Fitting a minibinder to a Pedobacter valyl-tRNA synthetase

How can a small protein grip an oily helix bordered by polar and charged groups? Nonpolar surfaces need a close fit that excludes water, while polar groups need either water or a suitable partner. That was the problem posed by this site on valyl-tRNA synthetase from Pedobacter, whose sequence here may represent a single domain. All structures and binding changes were computed, not measured.

Target: MKNIFLFGILFLLANFSFGQKLDKKQWINFYKEYATYRCLCEVTDNKVEQYLSTKKDVSFSVHSEFLGTYIEKADSIGRDFAKNMRPIQVDKENDLFGMNTNFKNCLLFYKSKSLDSIAKKSYQGFSKGR

Starting binder: SLAEEVMSAAKEAADLMKKLGFSEKDIVDFTEKALDKFAAENPDVGKLIDDGFSSIEEYQRAQIMFLKYLIKALKEKLAQ

Predicted structure:
Amino acid sequence: MKNIFLFGILFLLANFSFGQKLDKKQWINFYKEYATYRCLCEVTDNKVEQYLSTKKDVSFSVHSEFLGTYIEKADSIGRDFAKNMRPIQVDKENDLFGMNTNFKNCLLFYKSKSLDSIAKKSYQGFSKGR
Amino acid sequence: SLAEEVMSAAKEAADLMKKLGFSEKDIVDFTEKALDKFAAENPDVGKLIDDGFSSIEEYQRAQIMFLKYLIKALKEKLAQ
């Protein structure tokens, strides 16, 4: 009957009524997801972002609502990681010259200890209301 | 924008629910009952809610209409 519409309304109401908070694990995952998403945007010259917008894909819509001001930090972390990527370091005569694994590197970034540590530190600041 | 109106109306409804001391169960129960009444009173919108929306704008307009209805119902309850 009204399952999707009702769920959407209840999600919004719970978010505002209780300061709907993801648990620690979920919040950290949302942070890492967003940082990875922005990494992918950077390595594709924003084509990933354009694709989601064009297709009305809302996969990352809720992240801004739950992360608060930490959305900007997650964005910066993802973009900076992408900008520091290096091409495959080989001589010009090598078959791999001019090639990269940037897209996969963003996926590996999601699993990385460095991003996990950053997200956990960010959660500590978030959970204290700051 | 329609998104800003949805968020603003949702926040107002949530603030009224806080004033009423609603638990999570109270929010679900009150909202579900209000939606059933809203759909009965607005059959064209009720049919869209049941059948699905053809655009995000149509969806957001329905959200705004329902949230305003919900706000009115919450204000009436708060006045009691």
């Amino acid at each position: 009957m009204k399952n999707i519409f009702l769920f959407g309304i209840l999600f919004l109401l719970a978010n505002f009524s209780f300061g709907q908070k993801l648990d620690k694990k979920q919040w950290i995952n949302f942070y890492k997801e967003y940082a990875t998403y922005r990494c992918l945007c950077e390595v594709t010259d924003n084509k990933v972002e354009q694709y989601l917008s064009t297709k009305k894909d809302v996969s990352f819509s809720v992240h801004s609502e739950f992360l608060g001001t930490y959305i900007e930090k997650a964005d910066s972390i993802g973009r900076d990681f992408a900008k520091n990527m290096r091409p495959i370091q080989v001589d010009k005569e090598n078959d791999l010259f001019g090639m990269n694994t940037n897209f996969k590197n963003c996926l590996l970034f999601y699993k990385s200890k460095s991003l996990d540590s950053i997200a956990k530190k960010s959660y500590q600041g978030f959970s204290k209301g700051r | 924008s329609l998104a800003e109106e949805v968020m603003s109306a949702a926040k107002e409804a949530a603030d009224l629910m806080k004033k009423l001391g609603f638990s999570e169960k109270d929010i679900v129960d009150f909202t579900e009952k209000a939606l059933d009444k809203f759909a009965a009173e607005n059959p064209d919108v009720g049919k869209l809610i049941d059948d699905g929306f053809s655009s995000i704008e149509e969806y957001q307009r329905a959200q705004i209409m329902f949230l305003k209805y919900l706000i009115k119902a919450l204000k009436e309850k708060l006045a009691q």

The 80-residue binder began with its four helices gathered around the target's N-terminal helix, chiefly against the target's Phe5, Leu6, Ile9, Leu10, Leu12, Leu13, Phe16 and Phe18. Each mutant carried one change to the running best, initially this starting design.

1. Take V6Y, which was predicted to hurt binding. Val6, in the binder's first helix, had only grazed the target's Leu12. Tyrosine brought a much larger ring and a hydroxyl, and the mutant could not be placed confidently on the target. Crowding was a possible cause, though there were no reliable contacts to confirm it. Valine stayed.

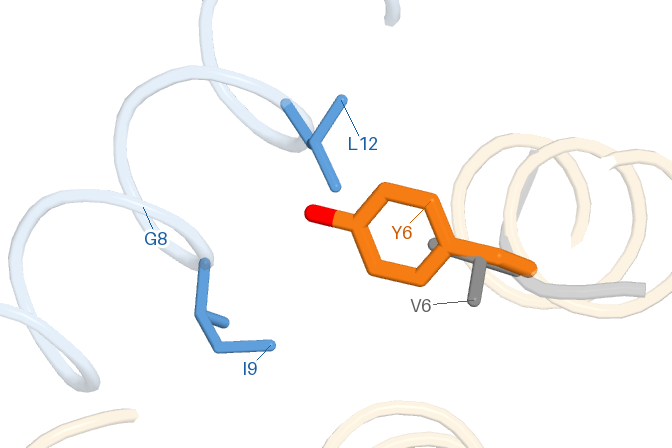
V6Y laid onto the earlier design's pose near target Gly8, Ile9 and Leu12, with the old side chain gray, the new one orange and target residues blue. These views use one predicted model apiece and draw its polar contacts as dashes; the text goes by what most predictions agree on, which may be fewer bonds.

2. For A62R versus the running best, the predicted advantage went to the running best. Ala62, in the binder's fourth helix, had rested against the target's Phe5, and arginine left the binding pose uncertain. A long, charged side chain probably fitted poorly where a methyl group had met an aromatic ring. Alanine was kept.

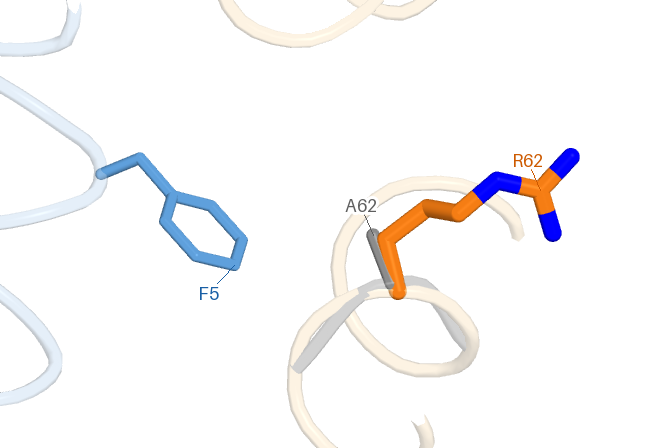
A62R laid onto the earlier design's pose beside target Phe5.

3. The E24L mutant was predicted to associate with the target about as readily as the running best. Glu24, in the binder's second helix, had lain against the target's Phe18, and leucine did the same. Glutamate's methylene groups may already have supplied what nonpolar contact this spot offered. The change was not adopted.

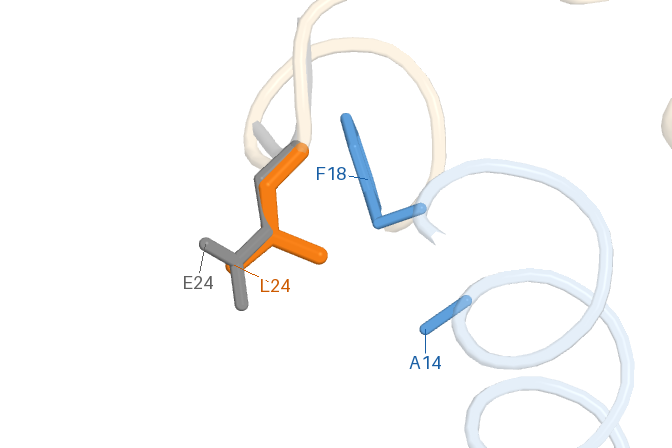
E24L near target Ala14 and Phe18, with the old binder laid onto the new pose.

4. Consider L67N, which weakened predicted binding. Leu67, in the binder's fourth helix, had packed against the target's Ile9, whereas the mutant had no dependable pose. Asparagine's amide needs hydrogen-bond partners that an isoleucine side chain cannot provide, and it also tends to destabilize helices. Either could have mattered, and leucine remained.

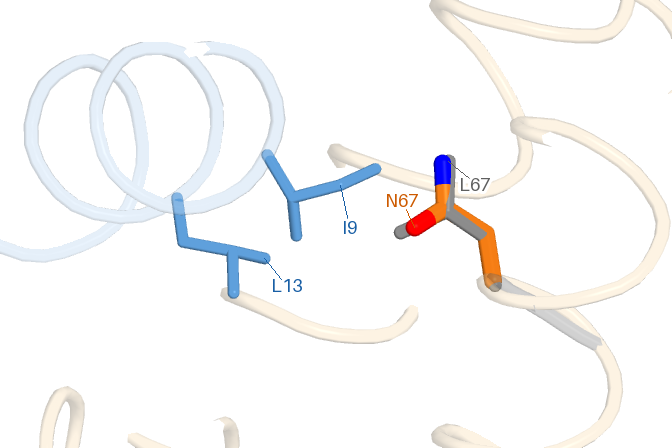
L67N laid onto the earlier design's pose near target Ile9 and Leu13.

5. Between Q63F and the running best, predicted binding favored the running best. Gln63, in the binder's fourth helix, had touched the target's Phe5 and Ile9. Phenylalanine might seem a natural partner for both, yet no trustworthy pose emerged. Its rigid ring may have been too bulky for the space, so the change was dropped.

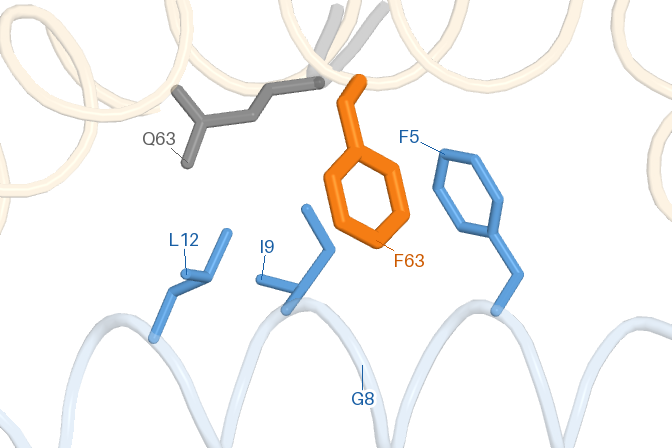
Q63F with target Phe5, Gly8, Ile9 and Leu12.

6. The Y59R mutant was predicted to associate far more readily than the running best. Tyr59, in the binder's fourth helix, had simply leaned on the target's Phe5. Arginine instead formed a salt bridge with the target's Glu65 and a hydrogen bond to the backbone of its Ser61. Elsewhere, binder Asp50 gained a backbone-to-backbone hydrogen bond with target Met1, and binder Ile56 met target Ser64. Arginine's reach and positive charge apparently let it engage a polar patch beside the oily helix. This mutant became the running best.

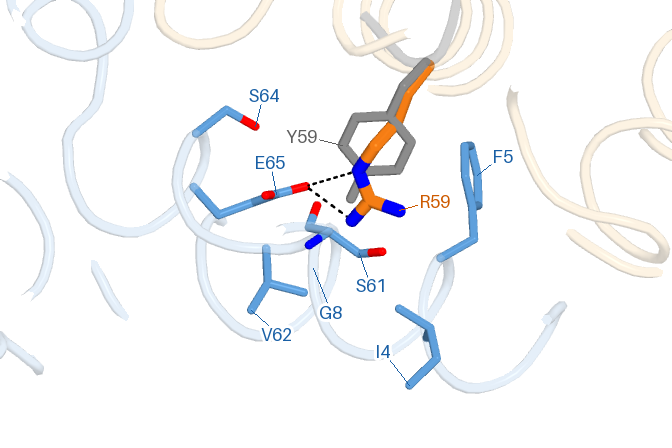
Y59R among target Ile4, Phe5, Gly8, Ser61, Val62, Ser64 and Glu65, with the old binder laid onto the new pose.

7. Now take Q63V, which was predicted to help binding. In the running best, the binder's Gln63 had touched the target's Phe5 and Ile9 and hydrogen-bonded to its Glu65. Valine gave up that bond but kept both nonpolar partners. Binder Arg59 now packed against target Phe5 and Ser61, and binder Gln60 against target Ser64, although the Asp50 bond to target Met1 and a contact between binder Ile56 and target Ile71 disappeared. A compact nonpolar side chain seemed to suit this spot and may have let Arg59 settle closer. Val63 was carried forward with Arg59.

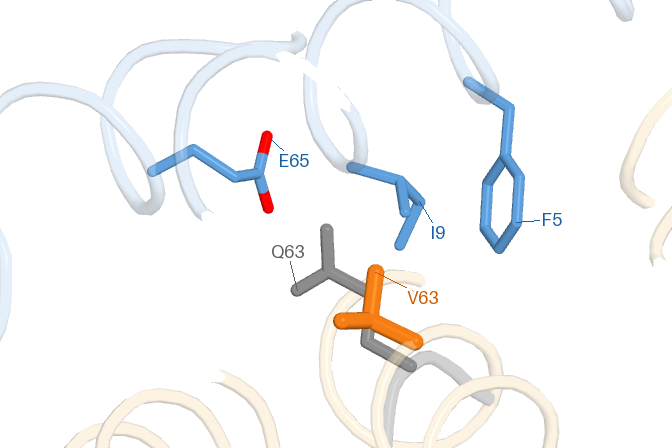
Q63V with target Phe5, Ile9 and Glu65.

8. With V63T set against the running best, the predicted advantage lay with the running best. Threonine has nearly valine's shape, with a hydroxyl replacing one methyl. It kept the contact with the target's Ile9 but lost Phe5, and binder Gln60 parted from target Ser64. This near match in size suggested that the position needed nonpolar character as well as fit. Valine was retained.

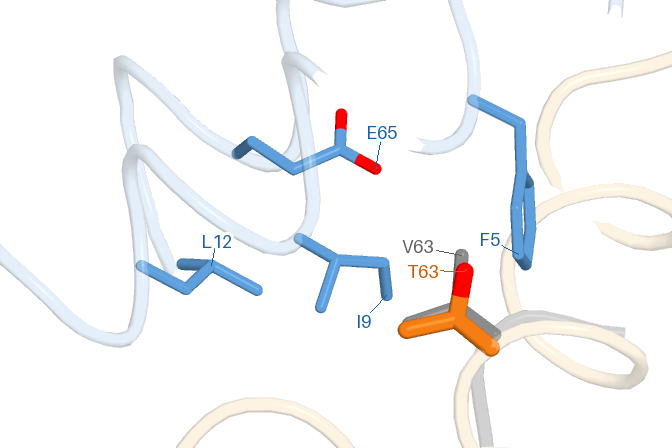
V63T with target Phe5, Ile9, Leu12 and Glu65.

9. The R59Y mutant was predicted to associate far less readily than the running best. The binder's Arg59 had touched the target's Phe5, Ser61 and Val62, besides making its salt bridge and backbone hydrogen bond. Tyrosine kept only Phe5. Binder Val6 and Thr31 picked up target Leu12 and Leu6, respectively, but binder Ser1, Ala3 and Met7 lost their respective contacts with target Glu72, Thr69 and Leu12. The reversal showed that arginine still mattered with Val63 present, probably by anchoring the binder to the polar patch. Arg59 stayed.

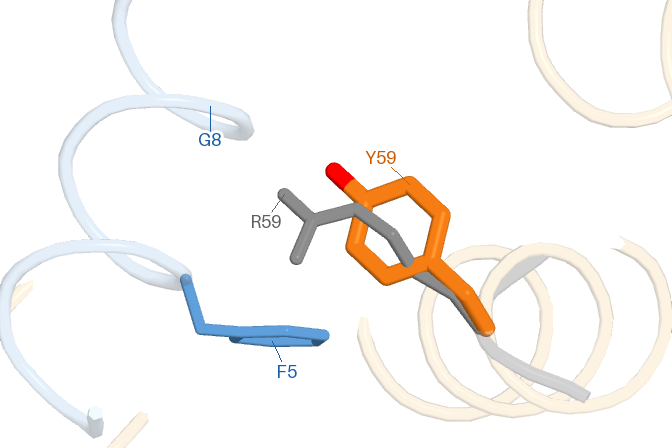
R59Y near target Phe5 and Gly8, with the old binder laid onto the new pose.

10. Consider K11F, which sharply reduced predicted binding. Lys11, in the binder's first helix, had lain against the target's Phe16, and phenylalanine did too. The only contact lost was a hydrogen bond elsewhere, between binder Glu24 and target Gln20, which hardly explained so large a drop. Pairing two aromatic rings was no guarantee of a gain, and lysine was kept.

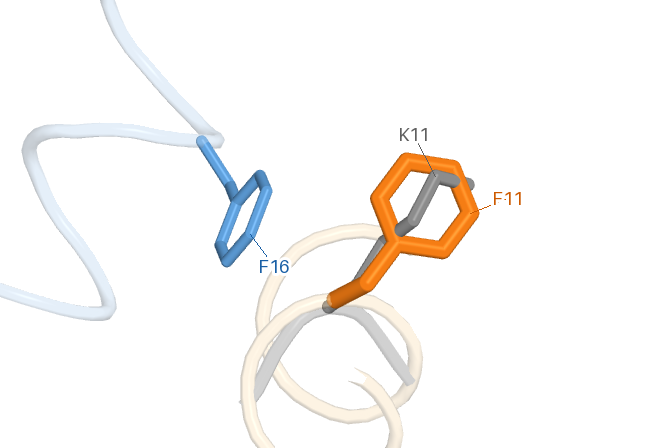
K11F beside target Phe16.

11. V63L versus the running best was a tie in predicted binding. Like valine, leucine touched the target's Phe5 and Ile9, and it also reached Glu65. Meanwhile, binder Gln60 lost target Ser64 and binder Leu67 lost target Ile9. The position apparently accepted a somewhat larger aliphatic group, with gains and losses balancing. Valine stayed in place.

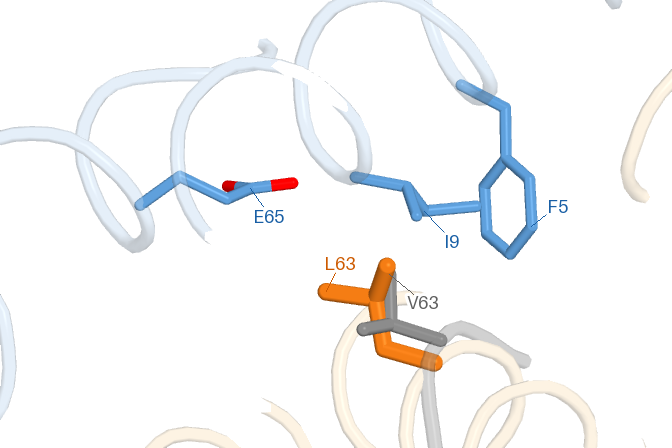
V63L with target Phe5, Ile9 and Glu65.

12. The A14V mutant was predicted to associate much less readily than the running best. The binder's Ala14, in its first helix, had touched the target's Phe16. Valine added the target's Leu13 and Ser17, and binder Val6 gained target Leu12. More contacts did not mean a better fit: the branched side chain may have crowded a tight junction, and valine also favors helices less than alanine does. The change was discarded.

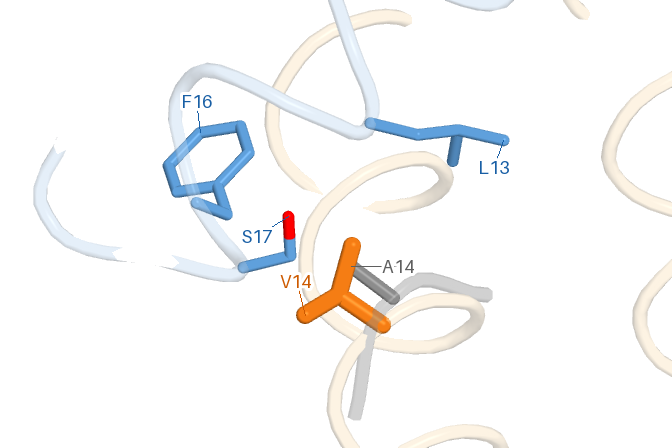
A14V with target Leu13, Phe16 and Ser17.

13. Next take E4D, which was predicted to hurt binding. In the binder's first helix, glutamate and aspartate alike only brushed the target's Thr69. Binder Glu24 lost its hydrogen bond to target Gln20, and binder Gln60 lost target Ser64. The local contacts offered no explanation, although aspartate's weaker helix preference might have contributed. Glutamate was retained.

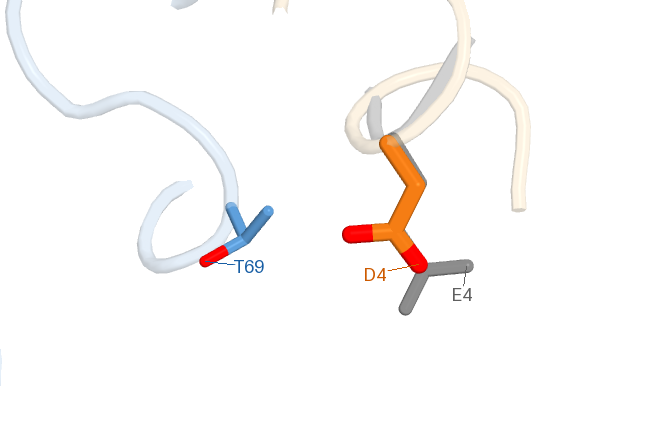
E4D near target Thr69.

14. Comparing S23E with the running best gave a predicted draw. Ser23, in the loop before the binder's second helix, had made only marginal contact with the target's Phe18, as did glutamate. Binder Lys18 lost target Ser17, and binder Glu24 lost its bond to target Gln20, suggesting that neither interaction was essential. The new charge probably remained in water. Serine stayed.

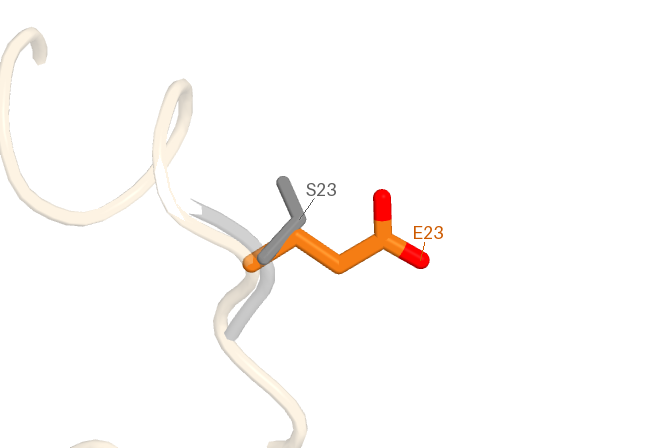
S23E, with no target residue close enough to be drawn.

15. The I56L mutant was predicted to associate about as readily as the running best. Ile56, in the binder's fourth helix, had touched the target's Ser64. Leucine touched the target's Ile71 instead, and binder Gln60 also lost its contact with Ser64. The two isomers seemed to trade one modest contact for another, and isoleucine was kept.

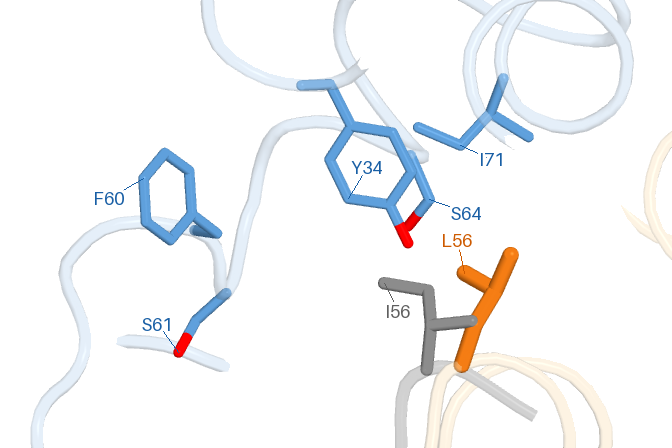
I56L with target Tyr34, Phe60, Ser61, Ser64 and Ile71.

16. Consider V28W, which left predicted binding essentially unchanged. Val28, in the binder's second helix, had packed against the target's Leu10, and tryptophan found no additional partner. There was evidently room for the large ring, but much of it may have faced solvent. The change was not carried forward.

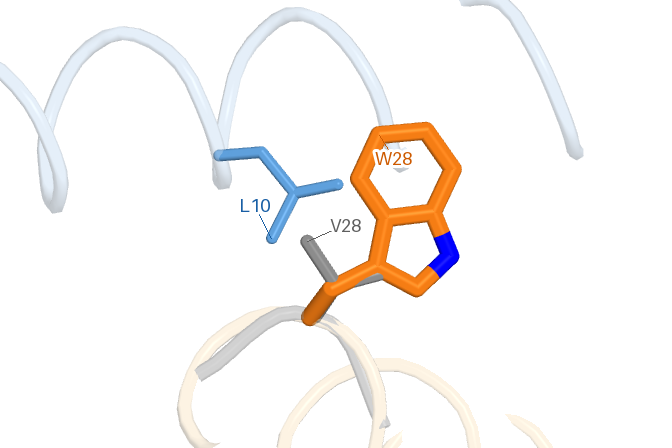
V28W beside target Leu10.

The best design overall was the Y59R/Q63V mutant. It had a confidently modelled interface and was predicted to bind far better than the starting design.

Final binder: SLAEEVMSAAKEAADLMKKLGFSEKDIVDFTEKALDKFAAENPDVGKLIDDGFSSIEERQRAVIMFLKYLIKALKEKLAQ

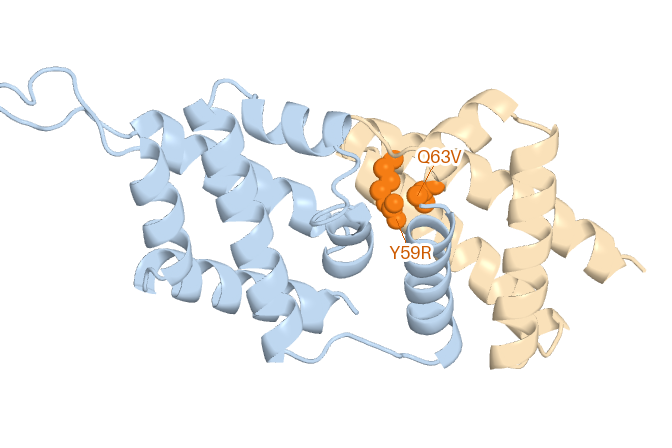
The whole final complex, with the target pale blue, the binder pale orange and the side chains changed by Y59R/Q63V as orange spheres.

For this target, the predictions favored close nonpolar packing along the N-terminal helix, joined to a charged anchor beside it. The anchor was binder Arg59, pairing with target Glu65 and the backbone of target Ser61. Around the target's Phe5 and Ile9, they favored a small Ala62, an aliphatic valine or leucine at binder position 63, and a nonpolar Leu67. Against the target's Phe16, they favored binder Ala14 and Lys11. Binder Met7, Ile27, Thr31, Leu35, Ile49 and Phe66 supplied further packing, though they were never varied.

The predictions argued against aromatic rings at binder positions 6, 11, 59 and 63, extra bulk at 14, arginine at 62, polar groups at 63 and 67, and aspartate at 4. Positions 23, 24, 28 and 56 each tolerated the one change tried without benefit. Added hydrophobic surface alone brought no predicted gain, while the improvements came from side chains whose size and polarity appeared to match their immediate neighbors on the target.